Side-chain requirements of a minibinder against 1-Cys peroxiredoxin

The binder covered a surface of 1-Cys peroxiredoxin, from Neoptera, made up of two short strands, the loop between them and parts of the neighbouring helices. Every structure and binding outcome described here was computed, and none was measured.

Target sequence: MRLGTVVPDFSAVTTKGPINFYEWVGESWCVLFSHPSDFTPVCTTELGKMAVLVDEFTKRSVKVLGLSCDKLESHVDWINDIKSYCLDIKGEFPYPIISDSTRDLAVQLDMISEEDKDNVELALTIRSLYIIGPDKKVKLMMVYPTSTGRNIQEILRCIDSLQLCDRKNTIATPANWVPGEKVMILPTVKDEDLDTLFPNGYEKRSMPSSVDYLRTTTDY

Starting minibinder, 87 residues: RKNRKKRSRKFFKAMAEYLLVMSGIDYKKTGKFNKDEAVKYLKKHEFDEEEIEILLDFLKERAEEGGGKTSDEDFDEFLELVKEVYQ

In silico complex, binder last:
Amino acid sequence: MRLGTVVPDFSAVTTKGPINFYEWVGESWCVLFSHPSDFTPVCTTELGKMAVLVDEFTKRSVKVLGLSCDKLESHVDWINDIKSYCLDIKGEFPYPIISDSTRDLAVQLDMISEEDKDNVELALTIRSLYIIGPDKKVKLMMVYPTSTGRNIQEILRCIDSLQLCDRKNTIATPANWVPGEKVMILPTVKDEDLDTLFPNGYEKRSMPSSVDYLRTTTDY
Amino acid sequence: RKNRKKRSRKFFKAMAEYLLVMSGIDYKKTGKFNKDEAVKYLKKHEFDEEEIEILLDFLKERAEEGGGKTSDEDFDEFLELVKEVYQ
Repeated sequence: MRLGTVVPDFSAVTTKGPINFYEWVGESWCVLFSHPSDFTPVCTTELGKMAVLVDEFTKRSVKVLGLSCDKLESHVDWINDIKSYCLDIKGEFPYPIISDSTRDLAVQLDMISEEDKDNVELALTIRSLYIIGPDKKVKLMMVYPTSTGRNIQEILRCIDSLQLCDRKNTIATPANWVPGEKVMILPTVKDEDLDTLFPNGYEKRSMPSSVDYLRTTTDY
Repeated sequence: RKNRKKRSRKFFKAMAEYLLVMSGIDYKKTGKFNKDEAVKYLKKHEFDEEEIEILLDFLKERAEEGGGKTSDEDFDEFLELVKEVYQ
């Protein structure tokens, strides 16, 4: 799995019924993420907090899809525990969770650790997360060890950067960026185009090298 | 009518697993599962005659693969329920 890899179409059973991935995702972005095991503490917090924030993903035209190697009936039972931990989840659990009990998808999607690659029958998924564009290409990857729970707000921040830069191919977001803060103007943008592209303003920062590459704007 | 994307063999295998689990035929651990929910889900899909035959084949295959998890009587009852939905 690499940035720019086309995620292949697949069929899977989920807690909301079977899906064909391309048909299900449609023209939306997708967050496809794996968790190691049902009925464990870190996973319960992750899937619960994702569920609490599902409307933030929907606002951004992003569908959420979970995956583990647990049986479908395990997911169905476990959702009750998740909802008891996160009381803000009202009504039905808001996104599908794939049951990949054969591990075929986990292997195909590179969700198995190096340590477990030769013992797939007993393997558990790691904490993988892929942000997939409407073109079905992997735009961003987060791969965490089992001991480190994922930050849902960071996922949303990354989506905001990806979608902004998809709309405006003249900019990139800098280190520690949050929405609304300055962005970097790409070096390929000529100085003569700045007033047209960024009519509400931009800044140029002098560098010790005298190379004029650091230009910023909030005009986005 | 020919513009609908053709569903794969793997999709119908996943559908059979879902229906048997949600009906309680494969999954006998809790009482929260009932056949009425599986029937409601099935009705939403509006399968055509060819698709129903494919689905029935996978339901039988899943029962055979289960190694006795699904009793013949439970499976036969579920099949009659599926047929009733499509009459």

On the target, Ser11 to Val13 and Pro18 to Asn20 formed the strands, Thr14 to Gly17 formed the loop, and Glu23, Leu72, Glu73 and Val76 lay in helices. The binder met this surface mainly through helix 1. Each design was compared with the baseline, the best design up to that point, and all substitutions were in the binder.

The first design, Y18S, was predicted to bind far worse than the start. Tyr18, in helix 1, had rested against the target's Lys16, Gly17, Pro18 and Leu72. Serine gave no reliable binding pose, probably because it is too small to cover the loop as a flat ring can.

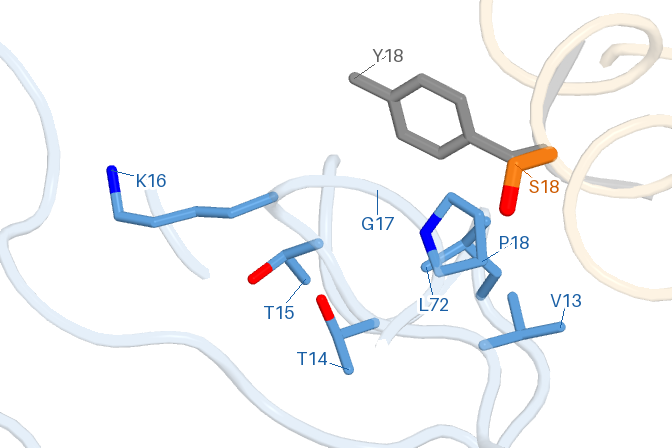
Y18S is shown with the old side chain gray, the new one orange, and target residues Val13 to Pro18 and Leu72 blue. Only one of the repeated predictions is pictured each time, with dashes for its possible hydrogen bonds; the discussion ignores those that don't recur across predictions.

For F11P, also in helix 1, the predicted effect was strongly negative. Phe11 had lain across the target's Pro18, Ile19 and Asn20, and the variant could not be placed with confidence. Proline removed the aromatic ring and may also have disturbed the helix.

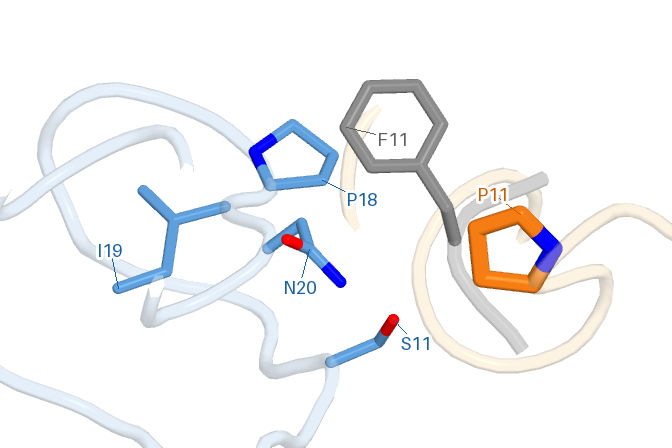
F11P is shown beside target residues Ser11, Pro18, Ile19 and Asn20.

The pair E17P/Y18W was predicted to be highly deleterious. The binder's Glu17 had only grazed the target's Val13 and Leu72, while its Tyr18 covered the loop. No dependable pose remained, and either a proline within the helix or the bulkier tryptophan could have been responsible.

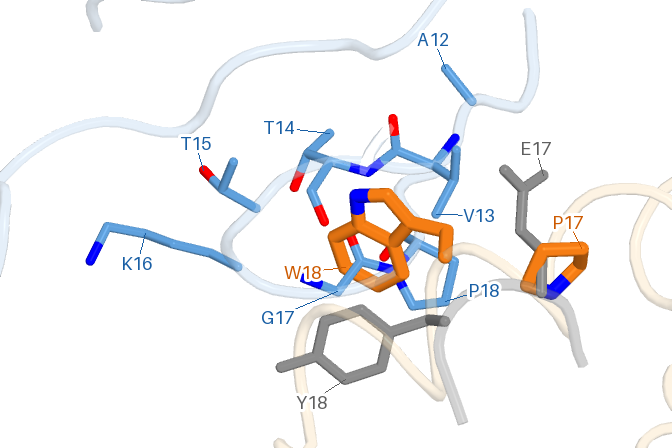
E17P/Y18W is laid onto the earlier design's pose, with target residues Ala12 to Pro18.

With F11V, the binder was predicted to bind much worse. No convincing complex replaced the one in which Phe11 covered the target's Pro18 to Asn20. Valine is hydrophobic but short and branched, so hydrophobicity alone seemed insufficient here.

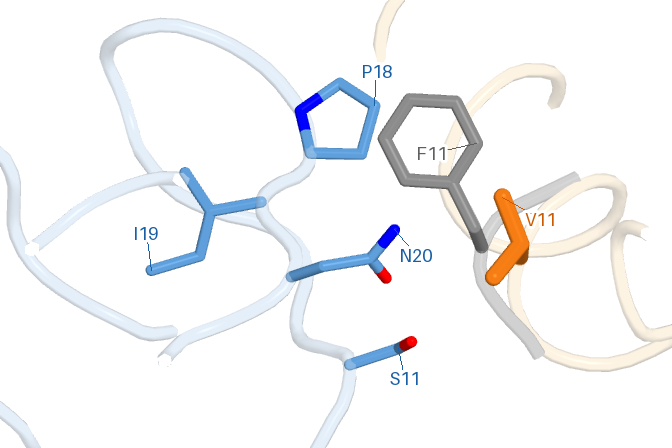
F11V appears with target residues Ser11, Pro18, Ile19 and Asn20.

E17S had a negative predicted effect. The pose became uncertain, which the glutamate's marginal contact with the target's Val13 and Leu72 did little to explain. Serine's lower helix propensity may have contributed.

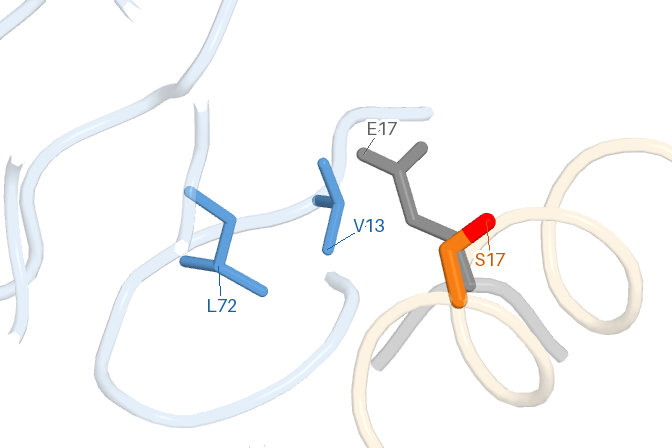
E17S is drawn near target residues Val13 and Leu72.

A63I, in helix 3, was predicted to be neutral and was not kept. Neither alanine nor isoleucine made lasting contact with the target.

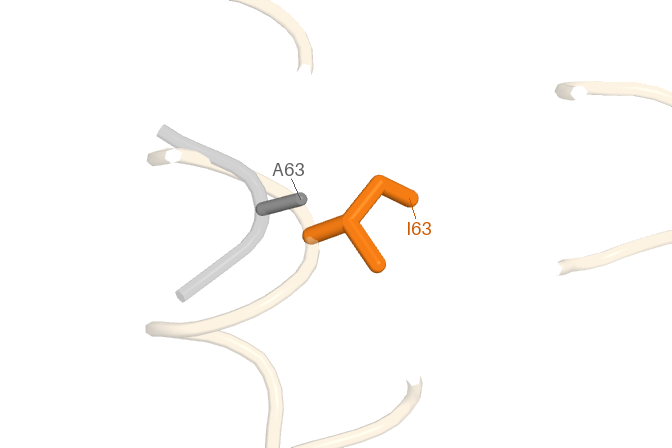
A63I is shown with no target residue close enough to draw.

A14I was predicted to be strongly deleterious. Ala14, in helix 1, had nestled against the target's Val13 and Pro18. Isoleucine left no reliable pose, suggesting that there was little spare room.

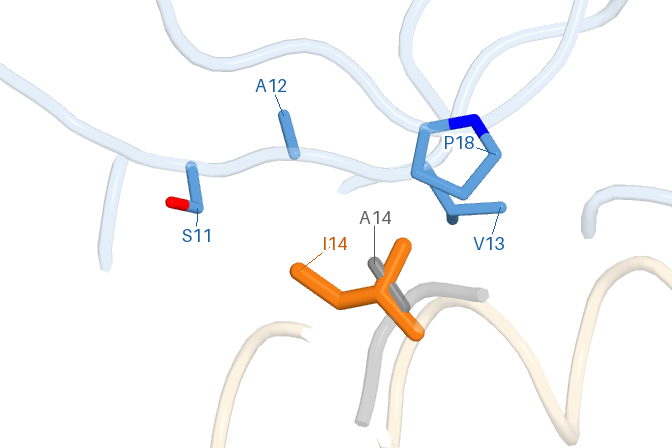
A14I is shown with target residues Ser11, Ala12, Val13 and Pro18.

The A14V design was predicted to bind far worse. The close fit against the target's Val13 and Pro18 again gave way to an uncertain pose. Both replacements branch near the backbone and probably held the helix away from the strands.

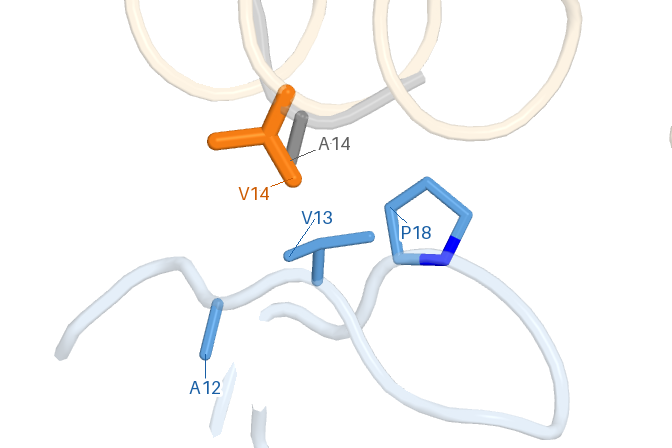
A14V appears beside target residues Ala12, Val13 and Pro18.

M15L, in helix 1, was predicted to bind better and became the baseline. Leucine leaned on the target's Pro18 as methionine had, and the binder's Glu17 now settled against the target's Val13. The less flexible leucine may have seated the helix more snugly.

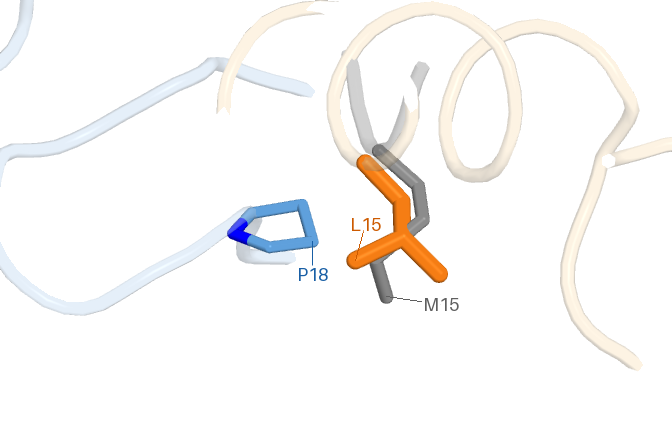
M15L is shown next to target residue Pro18.

On this baseline, the predicted effect of Y18Q was strongly negative. Tyrosine's contacts with the target's Lys16 to Pro18 and Leu72 were replaced by no trustworthy pose. Glutamine can form hydrogen bonds, but it lacks the broad face that this loop appeared to need.

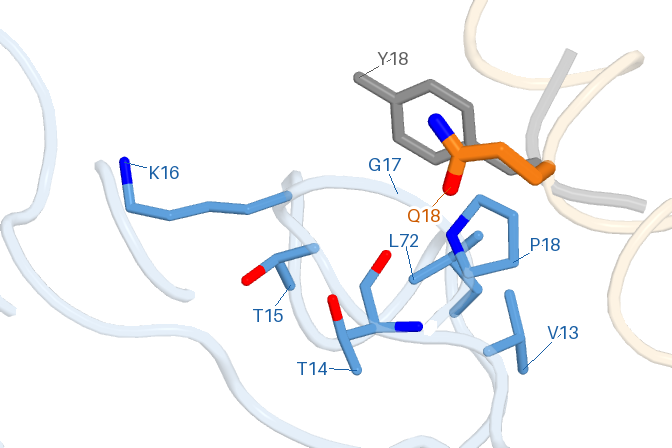
Y18Q is drawn with target residues Val13 to Pro18 and Leu72.

Y41T/F75L was predicted to be beneficial, and both substitutions were carried forward. Tyr41, in helix 2, had touched the target's Pro18, whereas threonine made no steady contact. Position 75, in helix 4, engaged the target neither before nor after. Elsewhere, the binder's Met22 gained contact with the target's Val76. The benefit was probably indirect and could not be assigned to either substitution.

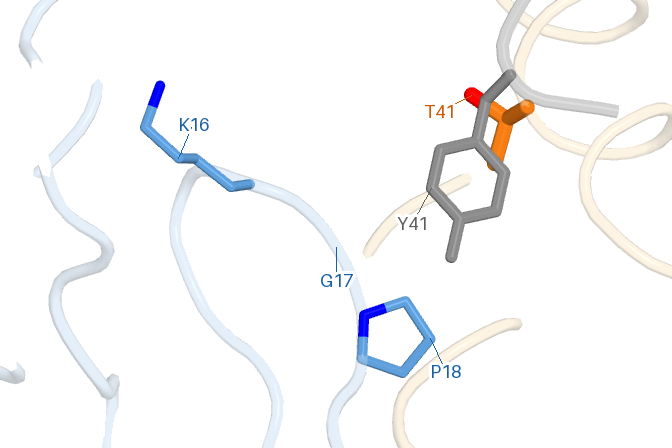
Y41T is shown with target residues Lys16, Gly17 and Pro18.

A63I, now added to M15L/Y41T/F75L, was predicted to bind far better and became the baseline. Residue 63 still made no steady contact, but the interface shifted. The binder's Lys5 formed a salt bridge with the target's Glu23, and the binder's Ala14 and His45 reached the target's Ala12 and Pro18, respectively. The binder's Ser8 lost its hydrogen bond to the target's Ser11, and the binder's Tyr18 left the target's Leu72. Since A63I had been neutral earlier, it may have altered the binder's internal packing in a way that depended on the intervening substitutions.

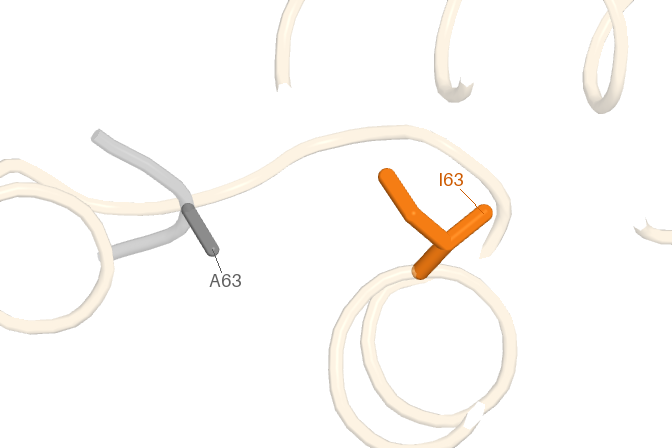
A63I is shown with the old binder laid onto the new pose and no target residue near enough to draw.

F11Y was predicted to be highly deleterious. Phenylalanine had contacted the target's Ser11, Pro18 and Ile19, and tyrosine exchanged Ser11 for Asn20. Some earlier contacts returned, but the binder's Lys5, Tyr18 and Met22 parted from the target's Glu23, Val13 and Val76, respectively. Accommodating the extra hydroxyl may have displaced helix 1.

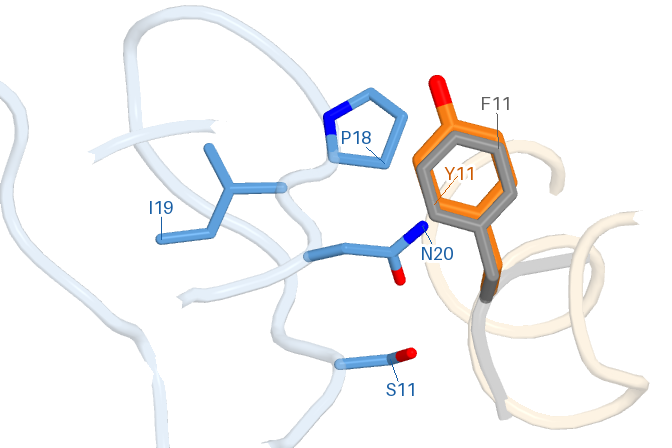
F11Y appears with target residues Ser11, Pro18, Ile19 and Asn20.

The V21Y/T41F design was predicted to bind much worse. Val21, in helix 1, had fitted against the target's Leu72 and Glu73, while the binder's Thr41 only brushed the target's Pro18. No reliable pose survived, and crowding by either new ring was a plausible cause.

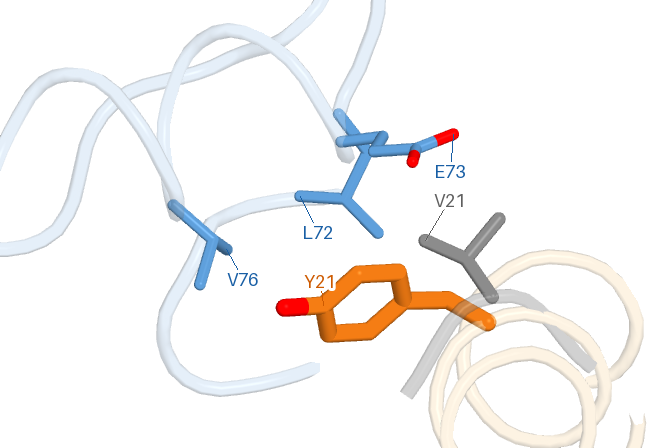
V21Y is shown beside target residues Leu72, Glu73 and Val76.

For I25F/D57S, the predicted effect was strongly negative. Ile25, in helix 1, had pressed against the target's Glu73 and Val76, but phenylalanine held neither contact. Position 57, in helix 3, stayed off the interface. The binder also lost the Lys5 salt bridge, along with the contacts of its Ala14 and Tyr18 with the target's Ala12 and Val13, respectively. I25F seemed the likelier cause, although it was not tried alone.

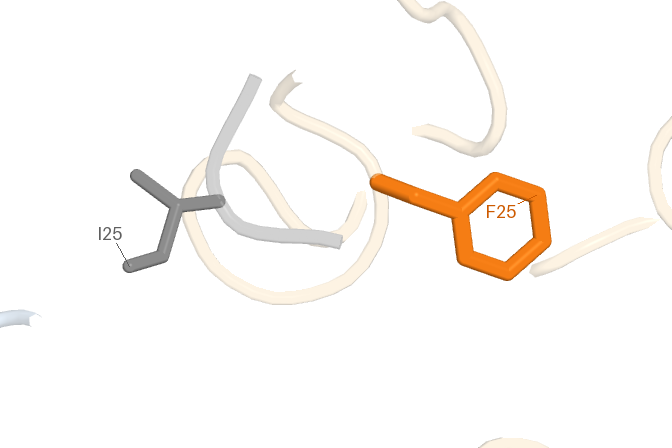
I25F is shown with the old binder laid onto the new pose and no target residue within drawing range.

Y18Q, repeated on the current baseline, was predicted to bind far worse. Tyrosine had by now spanned the target's Val13 and Lys16 to Pro18, and glutamine again left the pose unresolved. The gains elsewhere apparently could not make up for the ring.

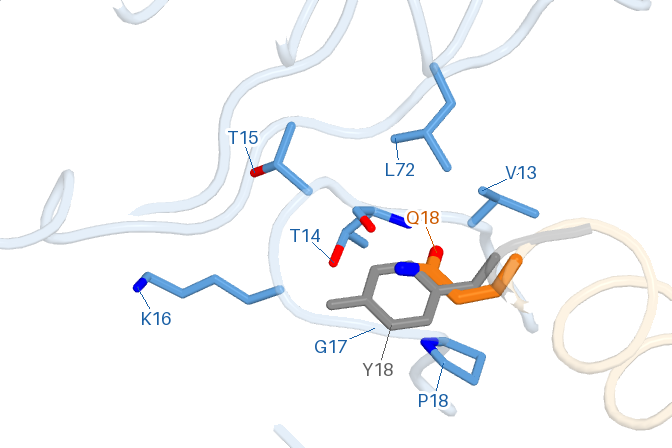
Y18Q appears with target residues Val13 to Pro18 and Leu72.

R7L, in the loop before helix 1, was predicted to be neutral and was not kept. Arginine had formed a salt bridge with the target's Glu23, whereas leucine only skimmed the target's Asn20. The binder's His45 left the target's Pro18, but the binder's Ser8 and Phe11 regained the target's Ser11 and Asn20. These gains, with the Lys5 salt bridge still in place, may have offset the losses.

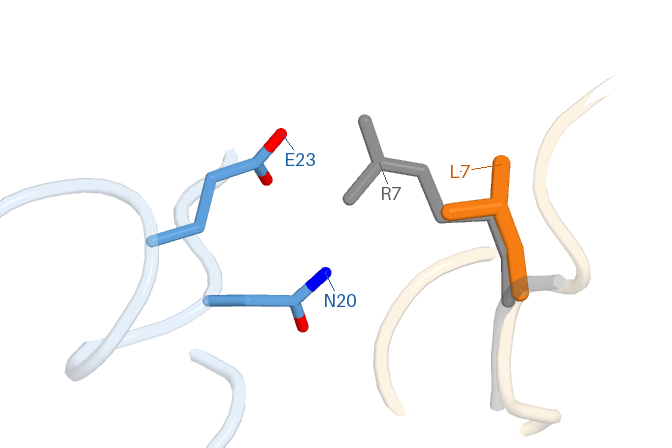
R7L is drawn near target residues Asn20 and Glu23.

M22E, in helix 1, was predicted to be strongly deleterious. Methionine had covered the target's Val76, while glutamate found no lasting contact, probably because a charge suits that nonpolar patch poorly. Although some earlier contacts returned, the binder's Lys5, Ala14 and Tyr18 lost the target's Glu23, Ala12 and Val13, respectively.

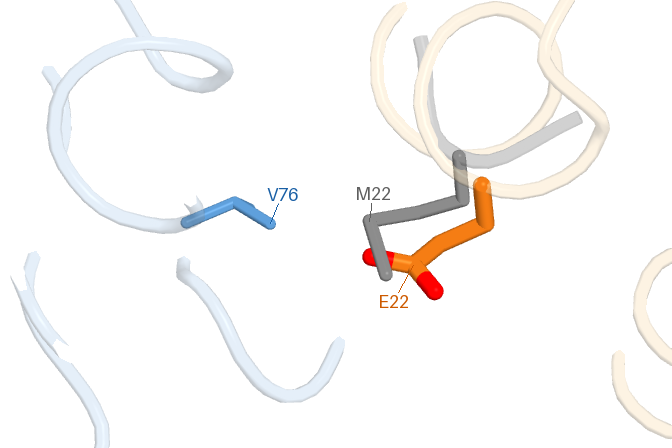
M22E is shown beside target residue Val76.

The best design overall carried M15L/Y41T/A63I/F75L. It was predicted to bind far better than the start, with a confidently modelled interface.

Its sequence: RKNRKKRSRKFFKALAEYLLVMSGIDYKKTGKFNKDEAVKTLKKHEFDEEEIEILLDFLKERIEEGGGKTSDEDLDEFLELVKEVYQ

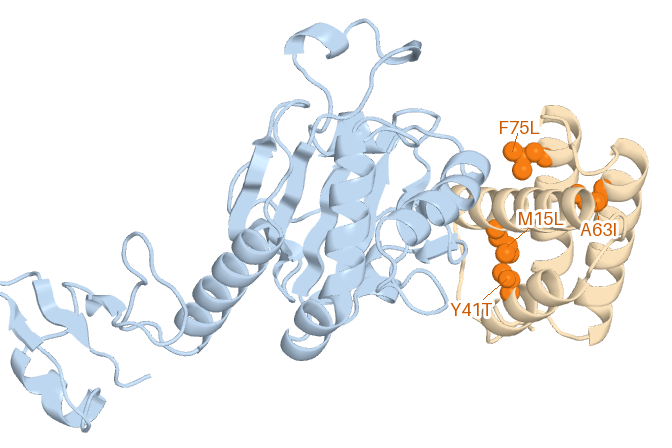
The whole final complex is shown with the target pale blue, the binder pale orange, and side chains that differ from the start as orange spheres.

The predictions favored a helix fitted closely around the target's Pro18 and the adjoining strands and loop. On the binder, this meant phenylalanine at 11, a small alanine at 14, leucine over methionine at 15 and tyrosine at 18. Further along, the binder's nonpolar Val21, Met22 and Ile25 covered the target's Leu72, Glu73 and Val76. Positive binder residues flanked this core, with Lys5 and the replaceable Arg7 pairing with the target's Glu23, and Lys28 with the target's Glu73. Away from the interface, isoleucine at binder position 63 was favored once the other retained substitutions were present.

The predictions argued against replacing either aromatic residue, even with a close relative at 11, and against branched side chains at 14, serine at 17 and a negative charge at 22. Designs with proline in helix 1 or large rings at 21 or 25 were also disfavored, although the evidence on those rings came only from paired substitutions.